A tryptophan sits in a loop of the YjbR protein from Actinomycetes, offering a binder a broad ring to lean on and an NH group for a hydrogen bond. The site around it mixes further aromatic rings with charged side chains. What does a nanobody need in order to fit there? Every structure and every effect on binding described here is computed, not measured.

The target sequence is: MSATGDDVRAYALSLAETSEQFAWGMPIFRVAGKLFLTLPENETSMAVRCPAVDRDELVVAEPEKFWIAAHEANNPWVRVRLAALDDRDELEAIVLDSWRQAAPRHLLDDAE

The starting nanobody, numbered sequentially along its chain, is: EVQLAESGGGLVEPGGSLRLSCAASGRTSSIIGMGWGRQAPGKQRELVATITADGFIKYVDSVKGRFTISRDNAKNTVYLQMNSLKPEDTAVYYCNALYWASDDLIKNSWGQGTQVTVSS

Backbone model:
Amino acid sequence: MSATGDDVRAYALSLAETSEQFAWGMPIFRVAGKLFLTLPENETSMAVRCPAVDRDELVVAEPEKFWIAAHEANNPWVRVRLAALDDRDELEAIVLDSWRQAAPRHLLDDAE
Amino acid sequence: EVQLAESGGGLVEPGGSLRLSCAASGRTSSIIGMGWGRQAPGKQRELVATITADGFIKYVDSVKGRFTISRDNAKNTVYLQMNSLKPEDTAVYYCNALYWASDDLIKNSWGQGTQVTVSS
Repeated sequence: MSATGDDVRAYALSLAETSEQFAWGMPIFRVAGKLFLTLPENETSMAVRCPAVDRDELVVAEPEKFWIAAHEANNPWVRVRLAALDDRDELEAIVLDSWRQAAPRHLLDDAE
Repeated sequence: EVQLAESGGGLVEPGGSLRLSCAASGRTSSIIGMGWGRQAPGKQRELVATITADGFIKYVDSVKGRFTISRDNAKNTVYLQMNSLKPEDTAVYYCNALYWASDDLIKNSWGQGTQVTVSS
């Protein structure tokens, strides 16, 4: 599928206690105040939380989908090329996983 | 932290040109983007030109075609070439950097500002 920034935005905002803010007009998303998602590069990609070990594996396994931006290399974040995603389920799984890494415990315990 | 040092402001006649420079220091490897804002008397500060680490450039409409932002990554320096200057461009111009302060904190840093005055 050709996922878009609007697809990401719609799903992210459906998640509990999630809000959109802007840094230099770049959409950034927080759950209960904690950053978990950005839409850089004029919304052609997204940046999501991803532990460094998992990130390295994703980049090796699927380099058409995942890469590491140089200015984010020291942070546990991975870039995702939206046009390369297979379907909406994949998009939502990636966004939800990032949200879960940032969400406070009470949101995780409510079957979310 | 990112520290910013601007230079290049001054007094010019309408239609003239100036080139602003801004050097970044500190956590420069974490810079998401750099840019320029301006604040005219009695107005709020507005970003007028930005360039991201990924190379995306944006301008406000009032400066499109007249101002050009560029950067030298090796020197962590951003430039604003200002051509065809008008009296309404008179403002204090501030360098701005957006950067990762930690793995979940994005911050802005602003420089001290440099005055640009366009008058006959």

That tryptophan is the target's Trp24, initially surrounded by the binder's Leu47, Thr50, Asn96, Leu98 and Asn108. All changes are in the binder, and each mutant is built on and compared with the reference, the best design so far.

Is L98G with D103E predicted to strengthen or weaken binding? To strengthen it greatly, and this mutant becomes the reference. In CDR3, Leu98 lies against the target's Ala23 and Trp24, whereas glycine only grazes Trp24. The longer Glu103 trades a backbone hydrogen bond with the target's Trp77 for a salt bridge to Arg49. Extra room and extra reach may both help, but the changes arrive together.

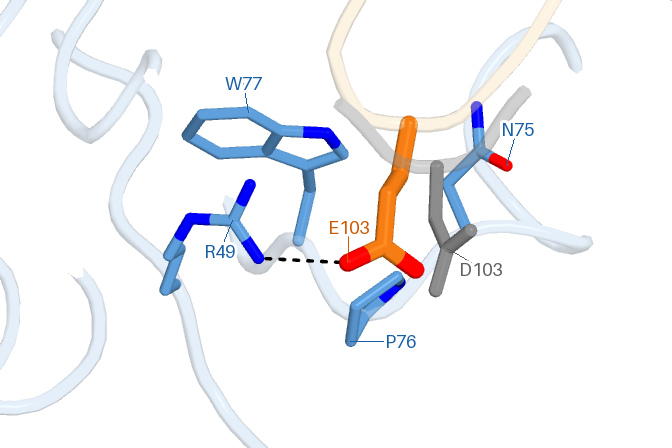
D103E, with the old side chain in gray, the new in orange, and target residues Arg49, Asn75, Pro76 and Trp77 in blue. In every panel, a dashed line is a polar contact in that particular model; the discussion ignores those that don't recur across predictions.

Is G33A with S102A an upgrade over the reference? No, it is a predicted downgrade. Ala33 in CDR1 adds contact with the target's Trp24, while position 102 still hardly reaches Asn75. Meanwhile, the binder's Glu103 loses its salt bridge, so a local gain may carry a cost elsewhere.

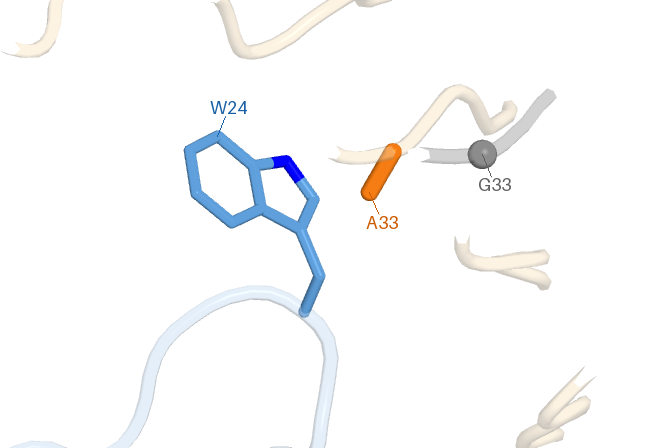
G33A beside the target's Trp24.

Should F56L with E103D be avoided? Not necessarily: it is computed to be about neutral, and the reference stays. Leu56 keeps phenylalanine's contact with the target's Asn42 and adds Glu41. Asp103 now also pairs with the target's Arg49, suggesting that either acid can reach it in this setting.

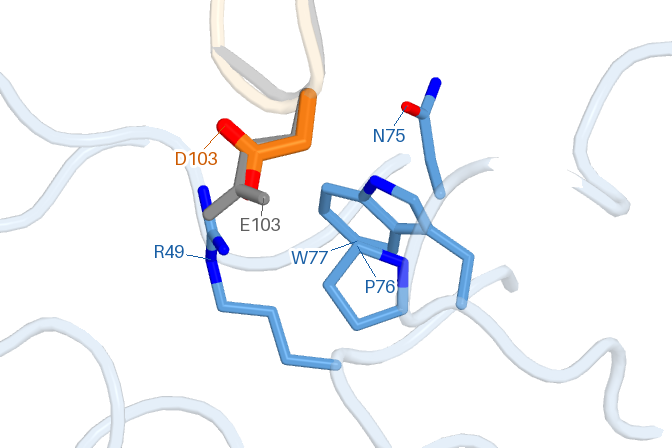
E103D with the target's Arg49, Asn75, Pro76 and Trp77.

Is G98S with D104W likely to harm binding? Yes, the predicted harm is large, and no reliable binding pose emerges. Tryptophan cannot make Asp104's salt bridge to the target's Arg49, and serine adds a polar group beside Trp24. Either could be responsible.

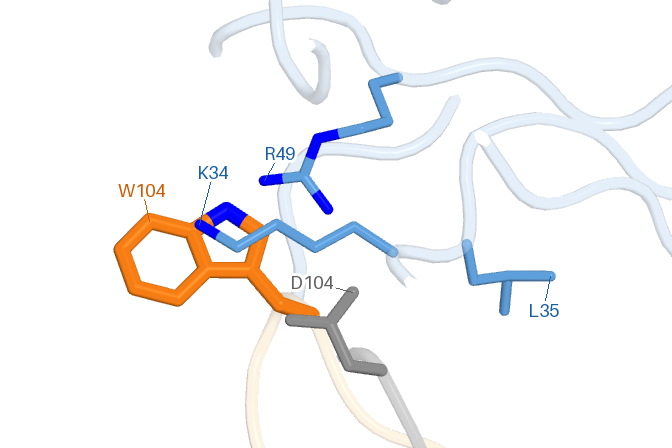
D104W with the target's Lys34, Leu35 and Arg49.

If the mutant with G33V and W100N were made, would it lose grip? Yes, its modelled grip loosens sharply, and its placement is uncertain. The binder's Trp100 rests on the target's Leu35, Glu72 and Trp77, a surface asparagine is probably too small to cover. Valine may also crowd the target's Trp24.

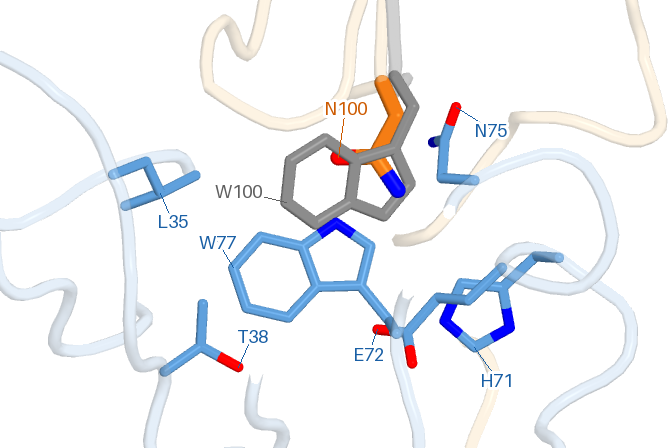
W100N, laid onto the reference pose, with the target's Leu35, Glu72 and Trp77.

Is G98L with W100R predicted to strengthen or weaken binding? To weaken it greatly. Leu98 regains the target's Ala23 and Trp24, while Arg100 forms a salt bridge with Glu72 but gives up Leu35. The binder's Glu103 also loses its salt bridge. A new charge pair apparently cannot offset what these changes cost together.

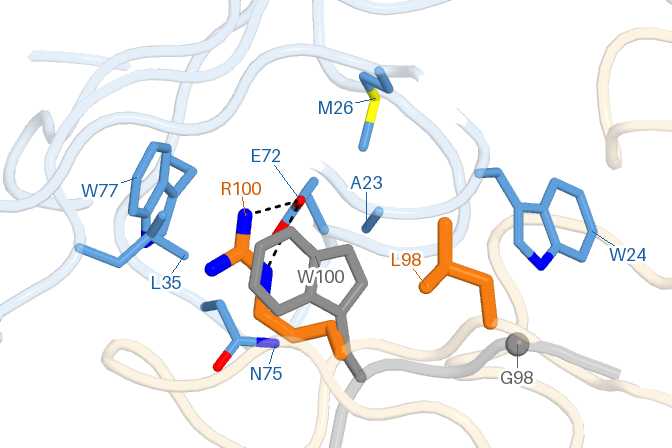
W100R and G98L with the target's Ala23, Trp24, Leu35, Glu72 and Trp77.

Is T52W with D54L an upgrade? Yes, a predicted upgrade, and both CDR2 changes carry forward. Where Thr52 merely brushes the target's Trp24, tryptophan spreads across Trp24, Met26, Pro40 and Glu41. The binder's Asp54 pairs with the target's Arg79 but sits near the like-charged Glu41; leucine instead settles against Trp67 and His71. Broader packing and relief from repulsion plausibly outweigh the lost salt bridge.

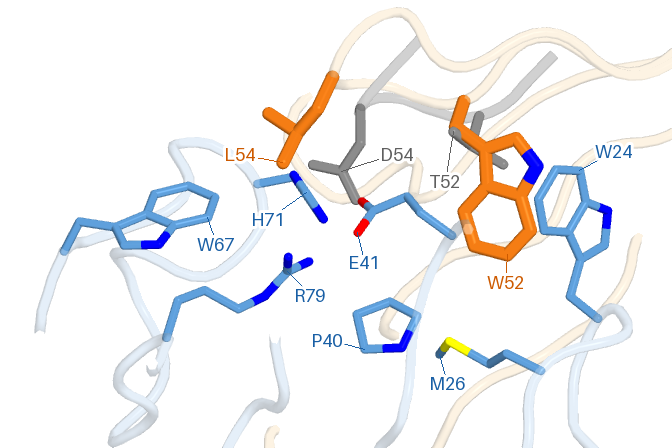
D54L and T52W with the target's Trp24, Met26, Glu41, Trp67 and His71.

Should T50V with G98S be avoided? Yes, predicted binding drops steeply, leaving no trustworthy pose. Both positions border the target's Trp24, with one losing a hydroxyl and the other gaining one. Serine at 98 again accompanies a collapse, though again with a partner.

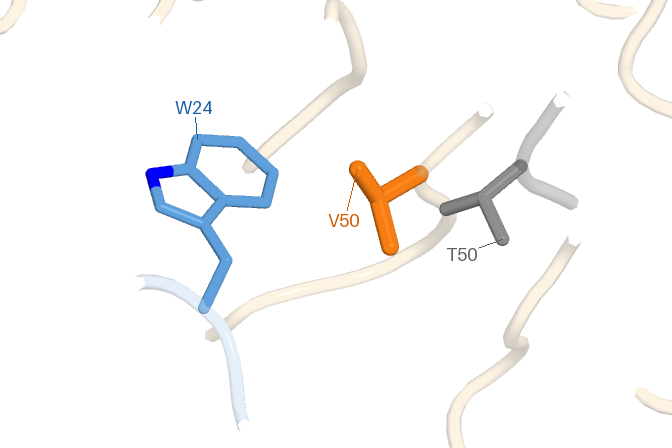
T50V beside the target's Trp24.

Is D104F with N108E likely to be harmful? No, it is predicted to be beneficial, and it becomes the reference. Phe104 exchanges a salt bridge with the target's Arg49 for packing against Arg49, Pro76 and Trp77. Arginine's flat charged group can suit an aromatic ring, which may explain the gain. Glu108 touches the target's Trp24 as asparagine does, and its share is unknown.

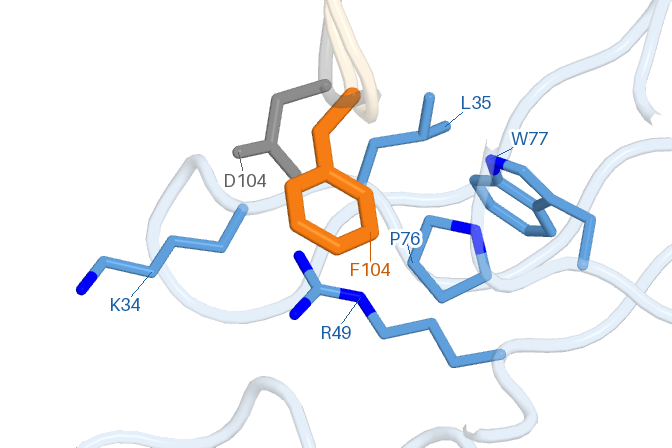
D104F with the target's Arg49, Pro76 and Trp77.

Would a mutant with S30Q and A97W lose grip? Yes, its grip is expected to loosen. Gln30 gains a hydrogen bond to the target's Asn75, and position 97 scarcely meets Trp24 with either side chain. These contacts do not explain the decline.

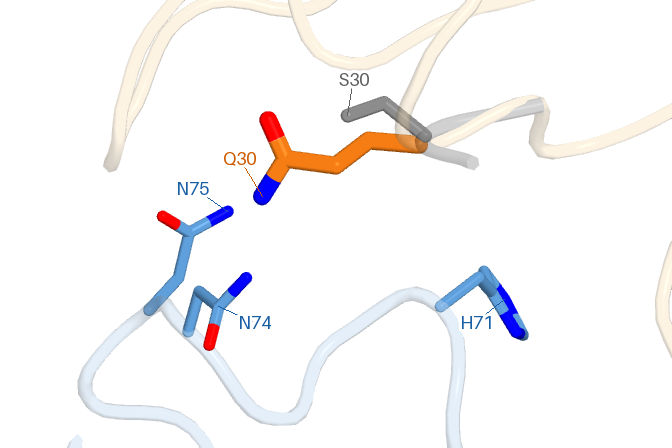
S30Q with the target's His71, Asn74 and Asn75.

Is L54Y with I106P predicted to strengthen or weaken binding? To weaken it severely, with no dependable pose. Tyrosine may be too large for leucine's place on the target's Trp67 and His71. Proline replaces an isoleucine that touches the target's Ala23, and could distort CDR3.

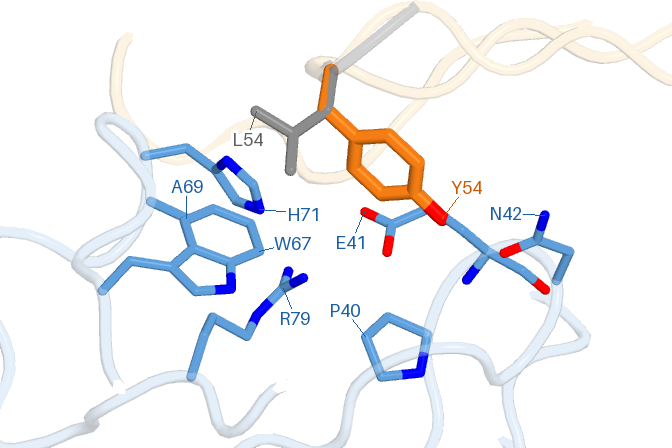
L54Y, laid onto the reference pose, with the target's Glu41, Trp67, His71 and Arg79.

Is A53N with W100H an upgrade? No, it is a large computed downgrade, and the binder cannot be placed with confidence. Ala53 sits against the target's His71, where asparagine needs more room. Histidine keeps a ring at 100, but perhaps too small and polar a ring to span the target's Leu35 and Trp77.

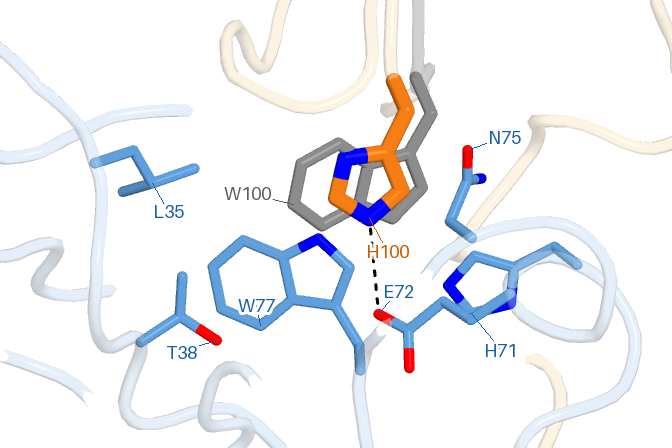
W100H with the target's Leu35, Glu72 and Trp77.

Should I31Y with F104Y be avoided? Yes, modelled binding falls a long way. Position 31 remains at the fringe of the target's His71. Tyr104 adds a hydrogen bond to the target's Arg49 but leaves Pro76 and Trp77, and the binder's Leu54 and Trp100 lose some packing too. Accommodating the hydroxyl may draw the ring from its seat, although Tyr31 could contribute.

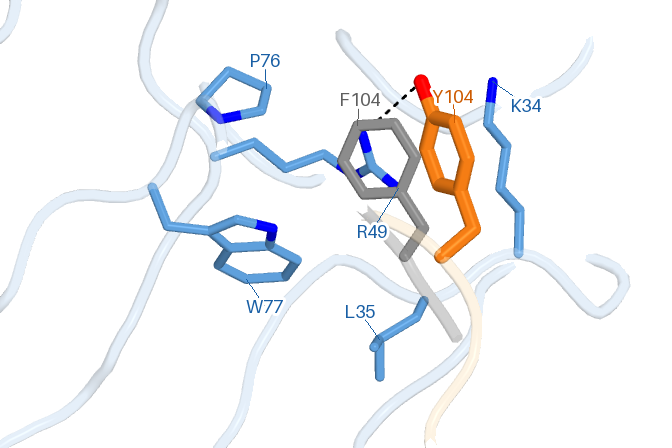
F104Y with the target's Arg49, Pro76 and Trp77.

Is N96D with E103P likely to harm binding? Yes, severe harm is predicted, with no settled pose. Asn96 hydrogen-bonds to the target's Trp24, where aspartate might bury a charge. Glu103 lies along the target's Asn75 and Pro76 and has regained the backbone hydrogen bond to Trp77, an arrangement proline could disrupt.

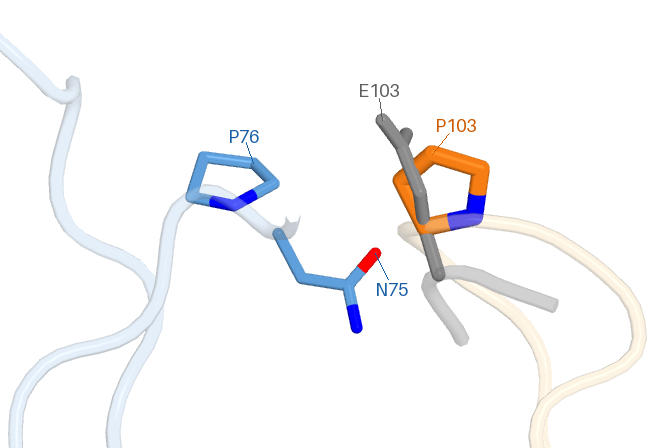
E103P with the target's Asn75 and Pro76.

Would a mutant with L54M and F104P lose grip? Yes, its computed grip is far looser and its pose doubtful. Proline removes the aromatic ring resting on the target's Arg49, Pro76 and Trp77, and constrains the backbone. Methionine stays hydrophobic, but may sit less firmly than leucine on the target's Trp67 and His71.

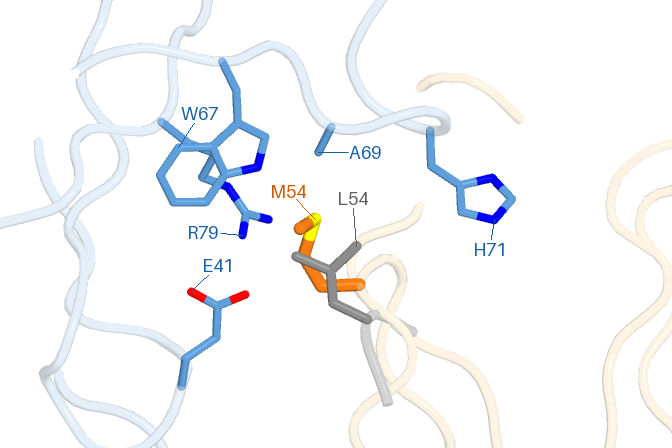
L54M with the target's Trp67, Ala69 and His71.

Is I31M with G33R predicted to strengthen or weaken binding? To weaken it drastically, leaving no credible pose. Ile31 and Gly33 only skim the target, at His71 and Trp24 respectively. Little contact need not mean spare room, and a long, charged arginine may not fit.

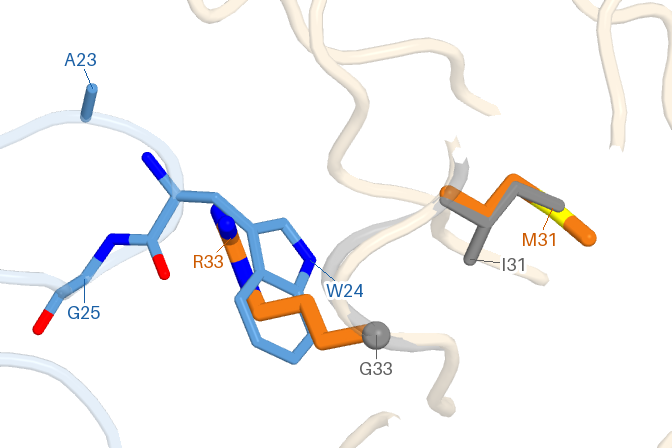
G33R and I31M, laid onto the reference pose, with the target's Ala23, Trp24 and Gly25.

Is G33L with L54V an upgrade? No, it is a steep predicted downgrade, with the pose unresolved. Leucine again puts bulk beside the target's Trp24, while the shorter valine may fall short of the target's Trp67 and His71.

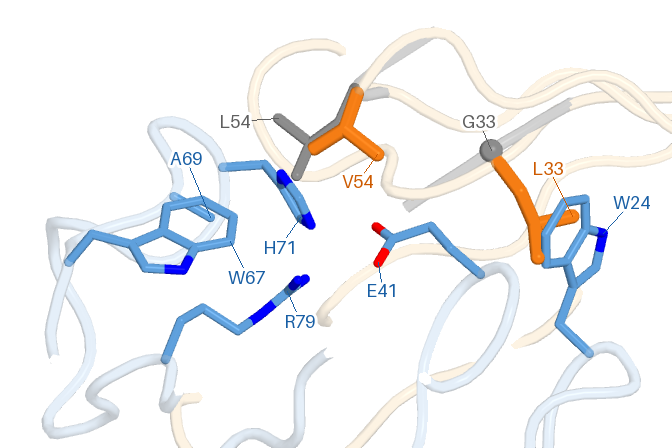
L54V and G33L, laid onto the reference pose, with the target's Trp24, Trp67 and His71.

Should I32Y with G98Y be avoided? Yes, expected binding plunges, and no convincing pose remains. Ile32 rests against the target's Trp24 and Gly98 lies just beside it, so a pair of tyrosines could overfill the space that ring occupies.

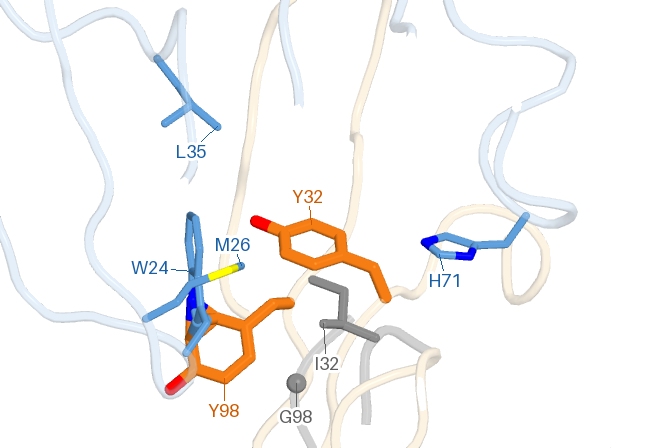
I32Y and G98Y with the target's Trp24, Met26, Leu35 and His71.

The best design overall carries T52W, D54L, L98G, D103E, D104F and N108E. It is predicted to bind far better than the start, with a confidently modelled interface.

Its sequence is: EVQLAESGGGLVEPGGSLRLSCAASGRTSSIIGMGWGRQAPGKQRELVATIWALGFIKYVDSVKGRFTISRDNAKNTVYLQMNSLKPEDTAVYYCNAGYWASEFLIKESWGQGTQVTVSS

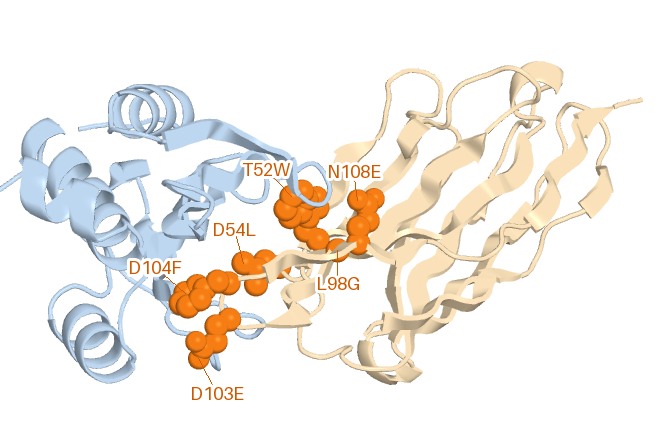
The final complex, with the target in pale blue, the binder in pale orange, and side chains that differ from the start as orange spheres.

So what does this target want? Around its Trp24, the predictions favor a roomy cradle made of the binder's Ile32, Thr50, Trp52 and Glu108, with a hydrogen bond from Asn96 and glycines at 33 and 98. In CDR2, they favor a broad ring at 52, a small Ala53 against the target's His71, and a hydrophobic Leu54 against the target's Trp67 and His71. In CDR3, they favor tryptophan at 100 over the target's Leu35, Glu72 and Trp77, and phenylalanine at 104 over Arg49, Pro76 and Trp77. The binder seems to tolerate either acid at 103, and phenylalanine or leucine at 56.

Because the changes come in pairs, each warning is an inference. The predictions disfavor side chains at 33 and 98, replacing Trp100, tyrosine at 54 or 104, and proline at 103, 104 or 106. On this surface, they tend to reward well-fitted packing more than an added salt bridge or hydrogen bond.